Side-chain changes in a nanobody against a HigA antidote protein

The target is a bacterial addiction module antidote protein of the HigA family, and the binder is a nanobody (VHH). All structures and outcomes here are computed predictions of the interface, and none has been checked by experiment.

Target sequence: MNTKTIPEPHPGEILLEEYIKPAGVTPYRVAKDSGISQPTMNQIVNGKRPISTETALRLATYFSTSCELWVNLQKNYDLRIAERDLLPRIQAEVKPLQLGAA

Starting nanobody: EVKLVESGGGLVQPGGSLRLSCAASGRYVWFYPFGWYRQTPGKQRDLVAGINFDGRTNYGDSVKGRFTISRDNTKNTVYLQMNSLKPEDTAVYYCAAGREGLPGPGSYTYWGQGTQVTVSS

The predicted pose of the binder on its target:
């Protein structure tokens, strides 16, 4: 299924297309040298698993980026998904705090 | 491939204002950090302002408080609002973009052709 209903790709796509491929390495090599398990790396680059904070630290170290790059990339993606999929229901269930109504 | 096109330069009086635009095209441009640099003849390009995809900014000391960098990811455009312009702000202004990390923050991969800003009476 095409997921073009949100503007941002999964963070794993950015990792693969903007870091791994341009560096001339493979996901296998990155996982091996950064201490990420092969199944975890595969799931991340295929959009099946989020980048955890530990993984973010490992990628930041390996690619010489800030850790914030990976953490914020994942956070922004998760928020966009949640705003699309969860927020309408939450707004129906939770009412803003009303102060001063007495 | 990323392409950067600056616009908005021109001649302005001291104390005036000018807004530069950098229109970016290419895959994943919303992700790239952007920077504005300026250069006078015979000198190195100096950082004016930078902005990351998450909104974090930085400024050169000589422009802090007078210039504001911003980005509009819906238009893939980065802006530099320049207020209280001084003759020493006269330069060619370049928009730059590149991936964080390899190459490092000072190694922007993509550059525009530049736009001239002249501040004189």
């Amino acid at each position: 299924m095409n997921t073009k209903t949100i503007p941002e790709p999964h963070p794993g796509e950015i990792l693969l297309e903007e870091y791994i491929k341009p560096a001339g390495v493979t996901p296998y090599r990155v996982a091996k040298d950064s201490g990420i398990s092969q199944p975890t790396m595969n799931q991340i680059v295929n959009g099946k698993r989020p980048i955890s904070t530990e993984t973010a630290l490992r990628l930041a170290t390996y690619f010489s980026t800030s850790c914030e790059l990976w953490v914020n990339l994942q956070k922004n993606y998760d928020l966009r998904i949640a705003e699309r999929d969860l927020l309408p229901r939450i707004q129906a269930e939770v009412k803003p705090l009303q102060l001063g109504a007495a | 491939e990323v392409k950067l096109v600056e616009s908005g330069g021109g001649l302005v009086q001291p104390g005036g204002s000018l807004r530069l635009s950098c229109a970016a095209s290419g895959r994943y441009v919303w992700f790239y950090p952007f920077g504005w640099y300026r250069q006078t003849p015979g000198k190195q390009r100096d950082l004016v302002a930078g902005i990351n995809f998450d909104g974090r900014t930085n400024y050169g000391d000589s422009v802090k408080g007078r210039f504001t960098i911003s980005r509009d990811n819906t238009k893939n455009t980065v802006y530099l609002q320049m207020n209280s312009l001084k003759p020493e702000d006269t330069a060619v202004y370049y928009c730059a973009a590149g991936r964080e990390g390899l190459p490092g923050p000072g190694s922007y991969t993509y550059w525009g052709q530049g736009t001239q800003v002249t501040v004189s009476s």

Residues are numbered sequentially along each chain, with no antibody numbering scheme. The starting design sits on a largely helical surface. In CDR1, Y28, W30 and F31 cover a mostly nonpolar patch that includes target P9, I14, Y19, L69 and L73. Beside it, binder R27 and Y28 make polar contacts with target E13, and binder Y32 hydrogen-bonds to target E18.

In CDR2, F53 lies against target L69, N72 and L73, with binder D54 and R56 touching the same helix. In CDR3, R99 pairs with target E18, E100 hydrogen-bonds to target Y19 and S66, and L102 rests on target F63. Each step makes one substitution in the parent, meaning the best design so far, and is compared with it.

Step 1. L102->P in CDR3 leaves the ranking about the same. Leucine rests against target F63, whereas proline only grazes F63 and S64, and binder F53 also loses its contact with target L69. Neither lost contact seems to count for much in this design, which remains the parent.

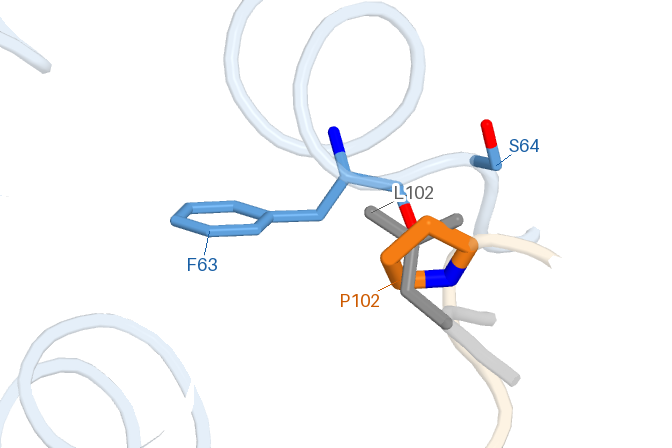
L102->P beside target F63 and S64, with the old side chain in gray, the new one in orange and target residues in blue. In every panel, a dashed line is a polar contact in that particular model; the text counts only contacts that most of the models share.

Step 2. Y28->T in CDR1 is predicted to impair binding. Tyrosine spreads over target P9, I14 and E18 and hydrogen-bonds to E13, while the threonine variant has no reliable placement on the target. A short, branched side chain probably cannot both cover the patch and reach the glutamate. Y28 stays.

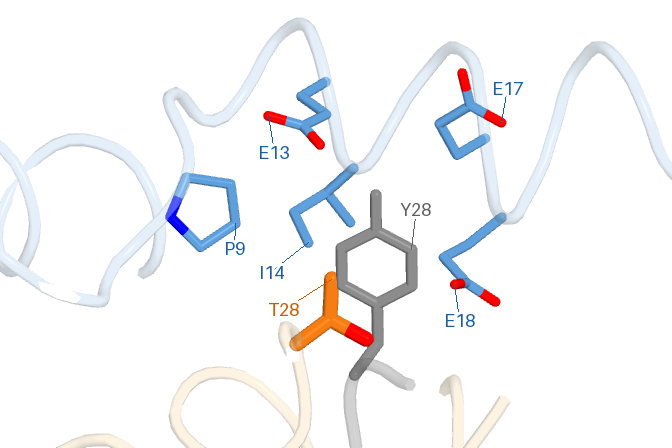
Y28->T with target P9, E13, I14, E17 and E18.

Step 3. With R56->S in CDR2, the design ranks lower. Arginine lies along target E68, where its length and positive charge suit an acidic neighbor. Serine offers neither, which may explain the loss, although the variant's pose is too uncertain to confirm this. The parent is unchanged.

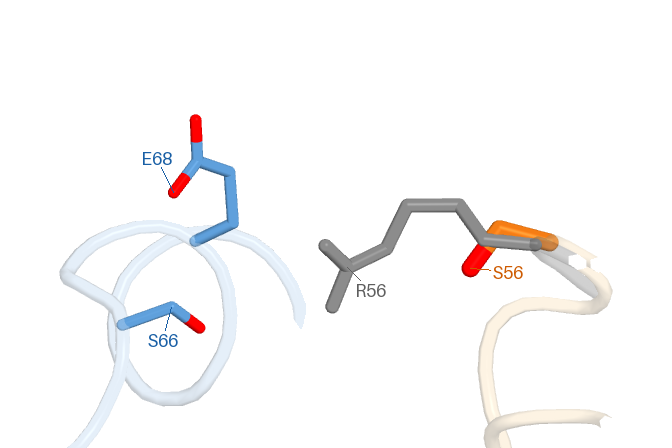
R56->S overlaid on the parent's pose, near target S66 and E68.

Step 4. D54->N, also in CDR2, gives a nanobody predicted to bind more weakly. Aspartate touches target N72 and hydrogen-bonds to it. Asparagine has a similar shape and could in principle do likewise, yet no dependable pose emerges. The contacts do not explain the result, and D54 is retained.

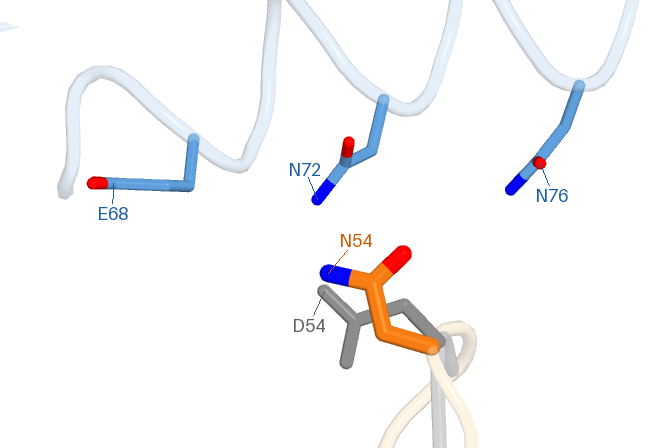
D54->N with target E68, N72 and N76.

Step 5. R99->P in CDR3 is predicted to improve binding. Arginine's salt bridge, packing and backbone hydrogen bond with target E18 give way to a proline ring against target Y19, and binder F31 gains contact with E18. An exposed salt bridge often contributes little because water competes for both charges. Proline may instead supply compact nonpolar packing and restrain the loop. This variant becomes the parent.

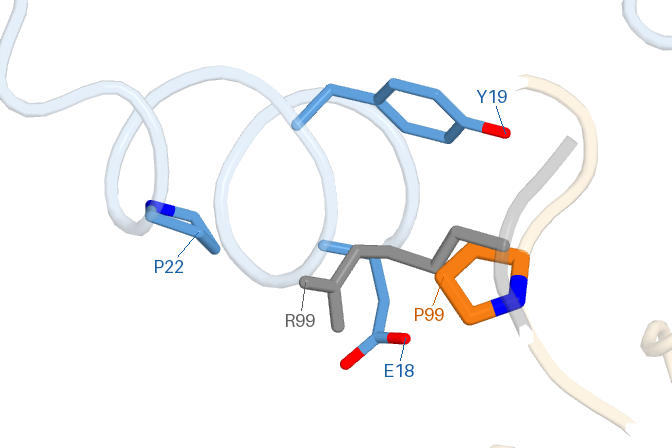
R99->P with target E18, Y19 and P22.

Step 6. L102->P, now made alongside P99, ranks far lower. In this parent the leucine lies against target Y19, and the variant cannot be placed with confidence. The same substitution is neutral in step 1, so its effect depends on the rest of the loop. Another proline may be too restrictive once P99 is present. L102 stays.

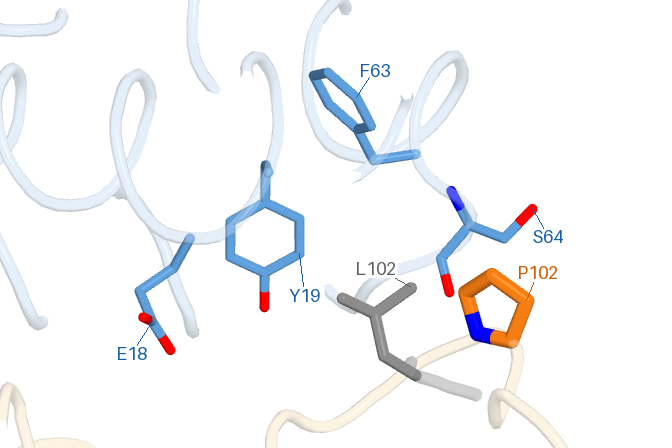
L102->P overlaid on the parent's pose, with target E18, Y19, F63 and S64.

Step 7. G106->R in CDR3 is predicted to impair binding severely. The glycine has no steady contact with the target, and the variant has no trustworthy pose, so contacts offer no explanation. Glycine allows backbone angles that other residues resist, which the loop may need here. The substitution is dropped.

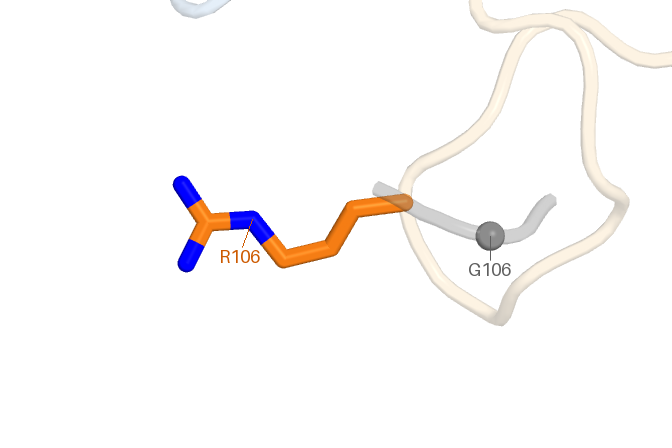
G106->R overlaid on the parent's pose, with no target residue close enough to draw.

Step 8. With W30->F in CDR1, the nanobody is predicted to bind more tightly. Tryptophan touches target E8, P9, I14 and L73; phenylalanine keeps the nonpolar partners and lets go of E8. The smaller ring may fit this hydrophobic patch more neatly, even though it covers less. The new parent carries both F30 and P99.

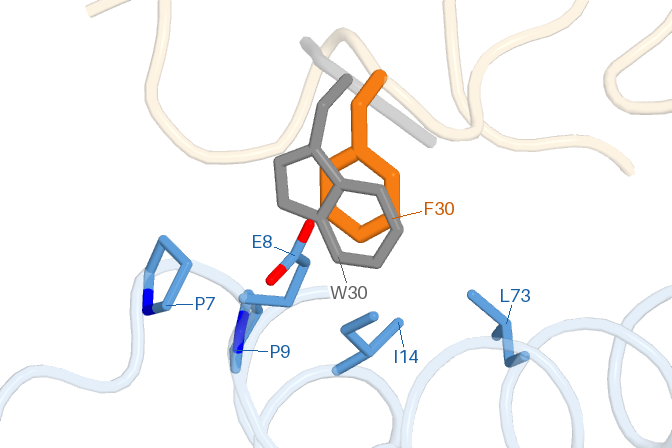
W30->F with target P7, E8, P9, I14 and L73.

Step 9. P99->R, which restores the starting residue, ranks much lower. Where proline touches only target Y19, arginine reaches E18, Y19 and P22 and hydrogen-bonds to the E18 backbone, without its earlier salt bridge. Binder F53 also regains target L69. More contacts therefore need not mean a better design, and the result fits the idea that proline helps by shaping CDR3. P99 is kept.

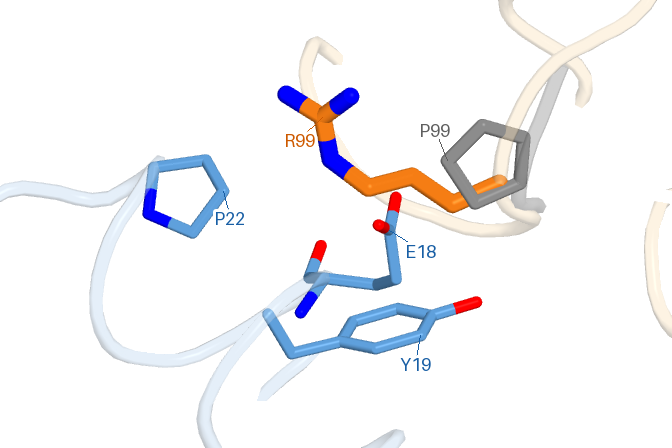
P99->R with target E18, Y19 and P22.

Step 10. G106->R, this time with F30 present, is again predicted to bind far more weakly. As before, there is no steady glycine contact to lose and no reliable pose for the variant. The change in CDR1 does not make arginine acceptable here, and the parent stands.

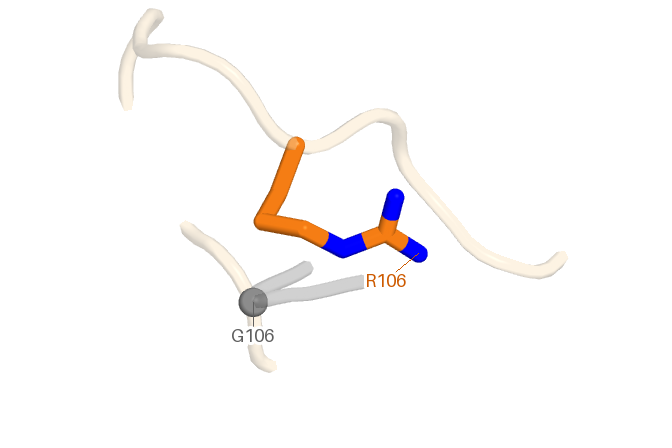
G106->R superimposed on the pose of the F30 parent, with no target residue near enough to show.

Step 11. Substituting G104->S in CDR3 puts the design far lower in the ranking. This glycine also lacks a lasting target contact, yet adding even a small side chain leaves the complex poorly defined. The cause may lie in the loop's backbone geometry, which contacts cannot reveal. G104 remains.

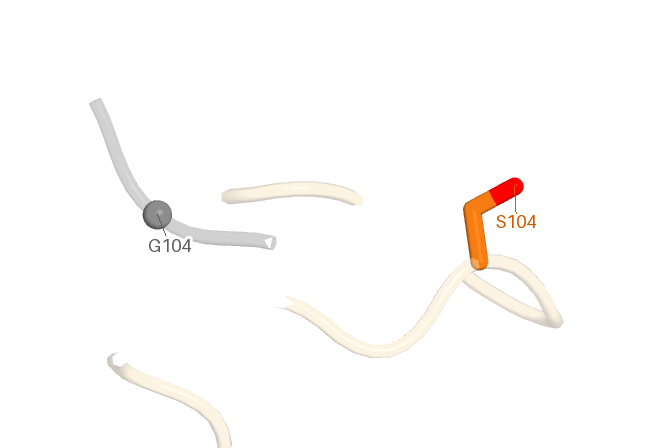
G104->S overlaid on the parent's pose, with no target residue within drawing range.

Step 12. P103->G in CDR3 is predicted to impair binding greatly. The proline makes no consistent contact with the target, and the glycine variant finds no convincing position. Exchanging the most constrained residue for the most flexible may loosen the loop that presents binder P99 and E100. The parent keeps P103.

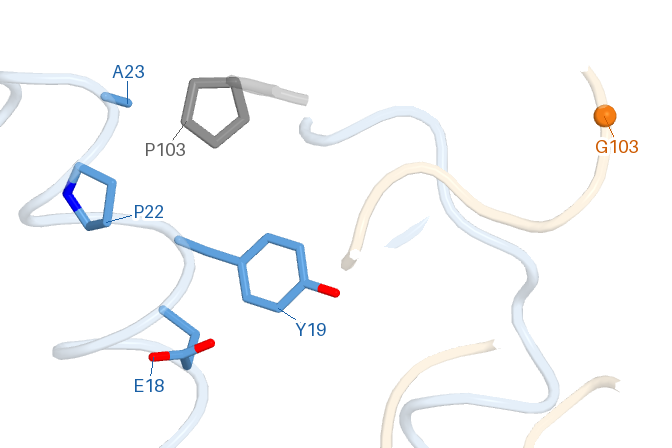
P103->G overlaid on the parent's pose, near target E18, Y19, P22 and A23.

Step 13. The L102->W variant ranks far lower. Leucine now only brushes target Y19, and tryptophan yields no dependable pose in which to look for new packing. Its bulky ring system may be hard to accommodate in this loop, despite being hydrophobic like leucine. It is not carried forward.

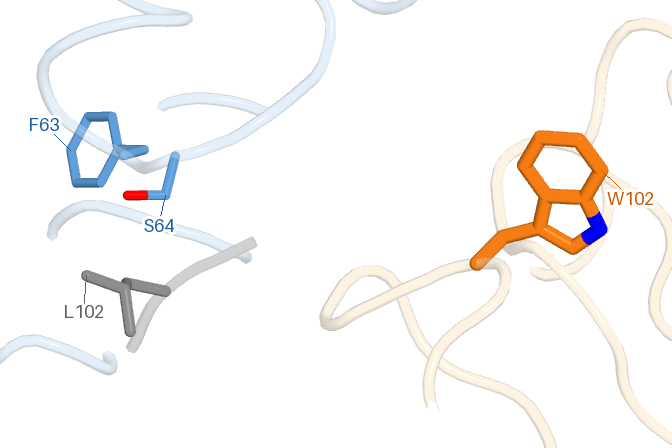
L102->W superimposed on the parent's pose, beside target F63 and S64.

Step 14. With P103->W, the nanobody is predicted to bind much more weakly. No steady proline contact is lost, but the variant's placement is uncertain. Both tiny glycine and large tryptophan fare badly here, suggesting that proline's backbone constraint matters more than size. P103 stays.

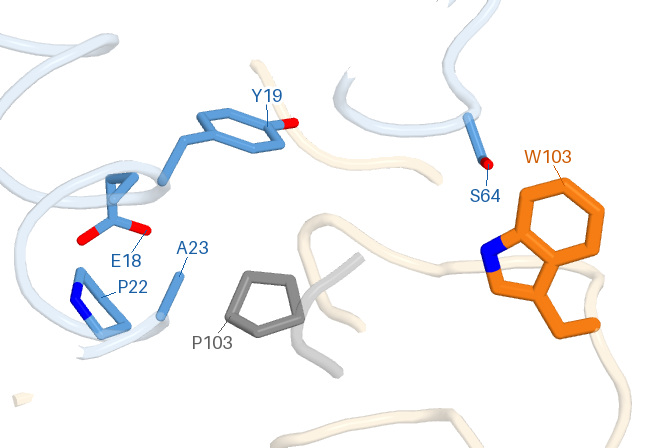
P103->W overlaid on the parent's pose, with target E18, Y19, P22, A23 and S64.

Step 15. D54->L in CDR2 makes no appreciable difference to predicted binding. In this parent the aspartate merely skims target E68 and N72, without the hydrogen bond it has in the starting design. Leucine settles against N72, and binder F53 regains target L69, for no net benefit. The contrast with step 4 may reflect the different parent as much as the different side chain. D54 is retained.

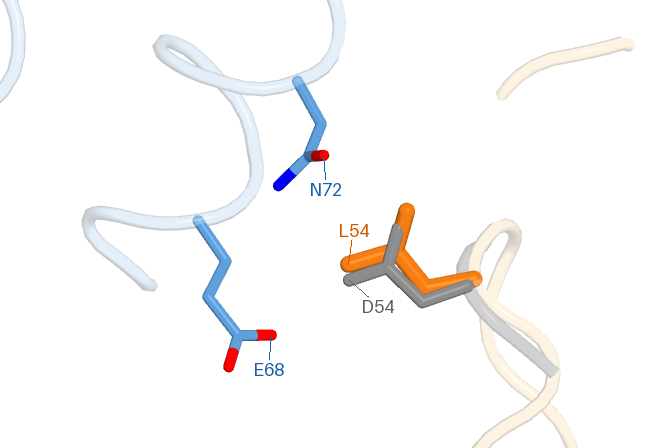
D54->L with target E68 and N72.

Step 16. L102->S ranks much lower. Leucine's contact with target Y19 is marginal, so its loss hardly explains why the serine variant lacks a reliable pose. Proline, tryptophan and serine are all costly once P99 is present, suggesting that leucine helps support that version of the loop. The parent is unchanged.

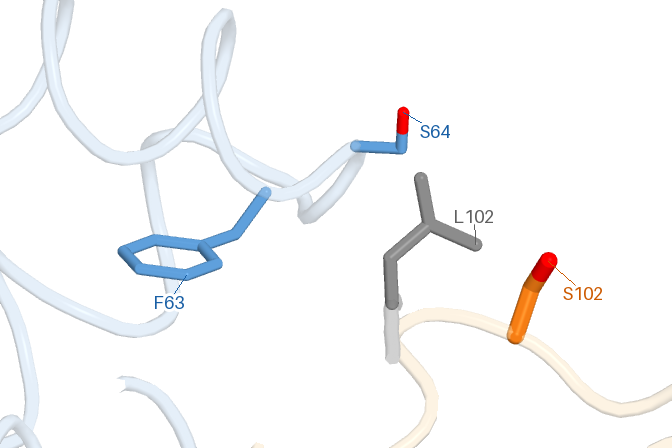
L102->S overlaid on the parent's pose, beside target F63 and S64.

Step 17. G101->Y in CDR3 is predicted to impair binding sharply. Glycine sits just within reach of target F63 and S64, and the tyrosine variant cannot be positioned with confidence. A large ring may crowd this target segment or displace the neighboring binder E100 from its hydrogen bonds. G101 is kept.

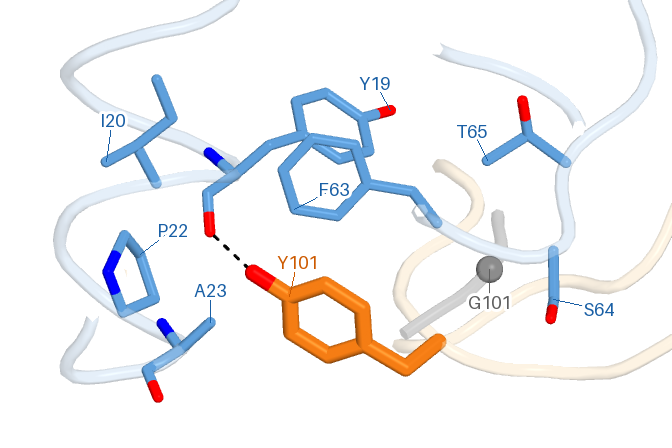
G101->Y with target Y19, I20, P22, A23, F63, S64 and T65.

Step 18. Y28->R in CDR1 gives a design that ranks far lower. Like tyrosine, arginine lies against target P9, I14, E17 and E18, and it trades the packing and hydrogen bond at E13 for salt bridges to E13 and E18. Binder F53, D54 and R56 also gain contacts with target L69, N72 and E68, respectively. Charge pairing apparently cannot replace a rigid aromatic ring over P9 and I14, perhaps because arginine is costly to immobilize and strip of water. Y28 stays.

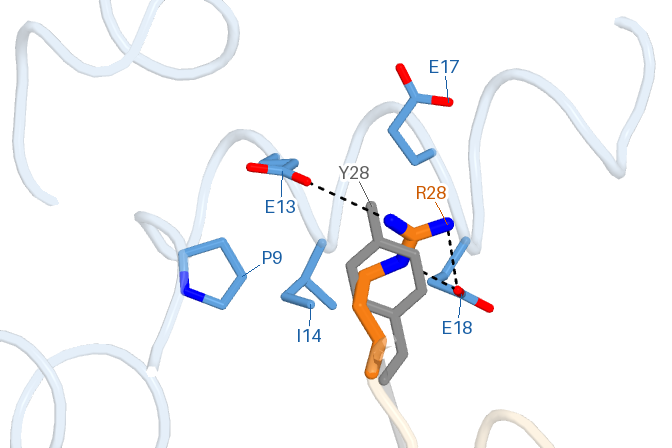
Y28->R with target P9, E13, I14, E17 and E18.

Step 19. With G101->L, the design is predicted to bind far more weakly. Glycine's light touch on target F63 and S64 gives way to an ill-defined complex. Leucine and tyrosine share this outcome, which points to a lack of room or a need for glycine's backbone freedom. The parent stands.

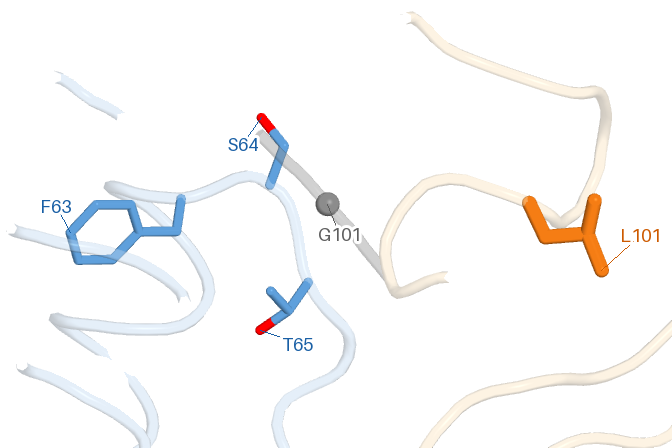
G101->L overlaid on the parent's pose, near target F63, S64 and T65.

The best design is the one from step 8, carrying W30->F and R99->P. It ranks far higher than the start, although its predicted interface is only moderately confident.

Final nanobody: EVKLVESGGGLVQPGGSLRLSCAASGRYVFFYPFGWYRQTPGKQRDLVAGINFDGRTNYGDSVKGRFTISRDNTKNTVYLQMNSLKPEDTAVYYCAAGPEGLPGPGSYTYWGQGTQVTVSS

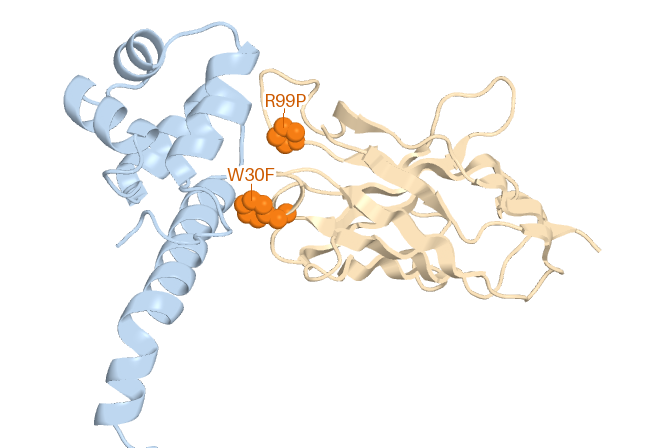
The whole final complex, with the target in pale blue, the binder in pale orange and the changed side chains, F30 and P99, as orange spheres.

The predictions favor a binder that covers target P9, I14, Y19, L69 and L73 with aromatic rings. That means tyrosine at binder position 28, where it also hydrogen-bonds to target E13, and phenylalanine over tryptophan at 30. Binder F31 and F53 complete the cover. Around it, binder R27 pairs with target E13, Y32 hydrogen-bonds to target E18, and E100 holds target S66 and Y19. Binder positions 27, 31, 32, 53 and 100 are never varied, so their roles rest on modelled contacts alone.

In CDR3, the predictions favor proline at 99 against target Y19, with G101, L102, P103, G104 and G106 left intact, probably for loop shape since they touch the target little or not at all. CDR2 is less clear: the starting design prefers D54 to asparagine and R56 to serine, but the final design tolerates leucine at 54. The changes to avoid are losing the ring at 28, adding bulk or altering flexibility at the CDR3 tip, and placing arginine at 28 or 99 simply because the target has glutamates nearby.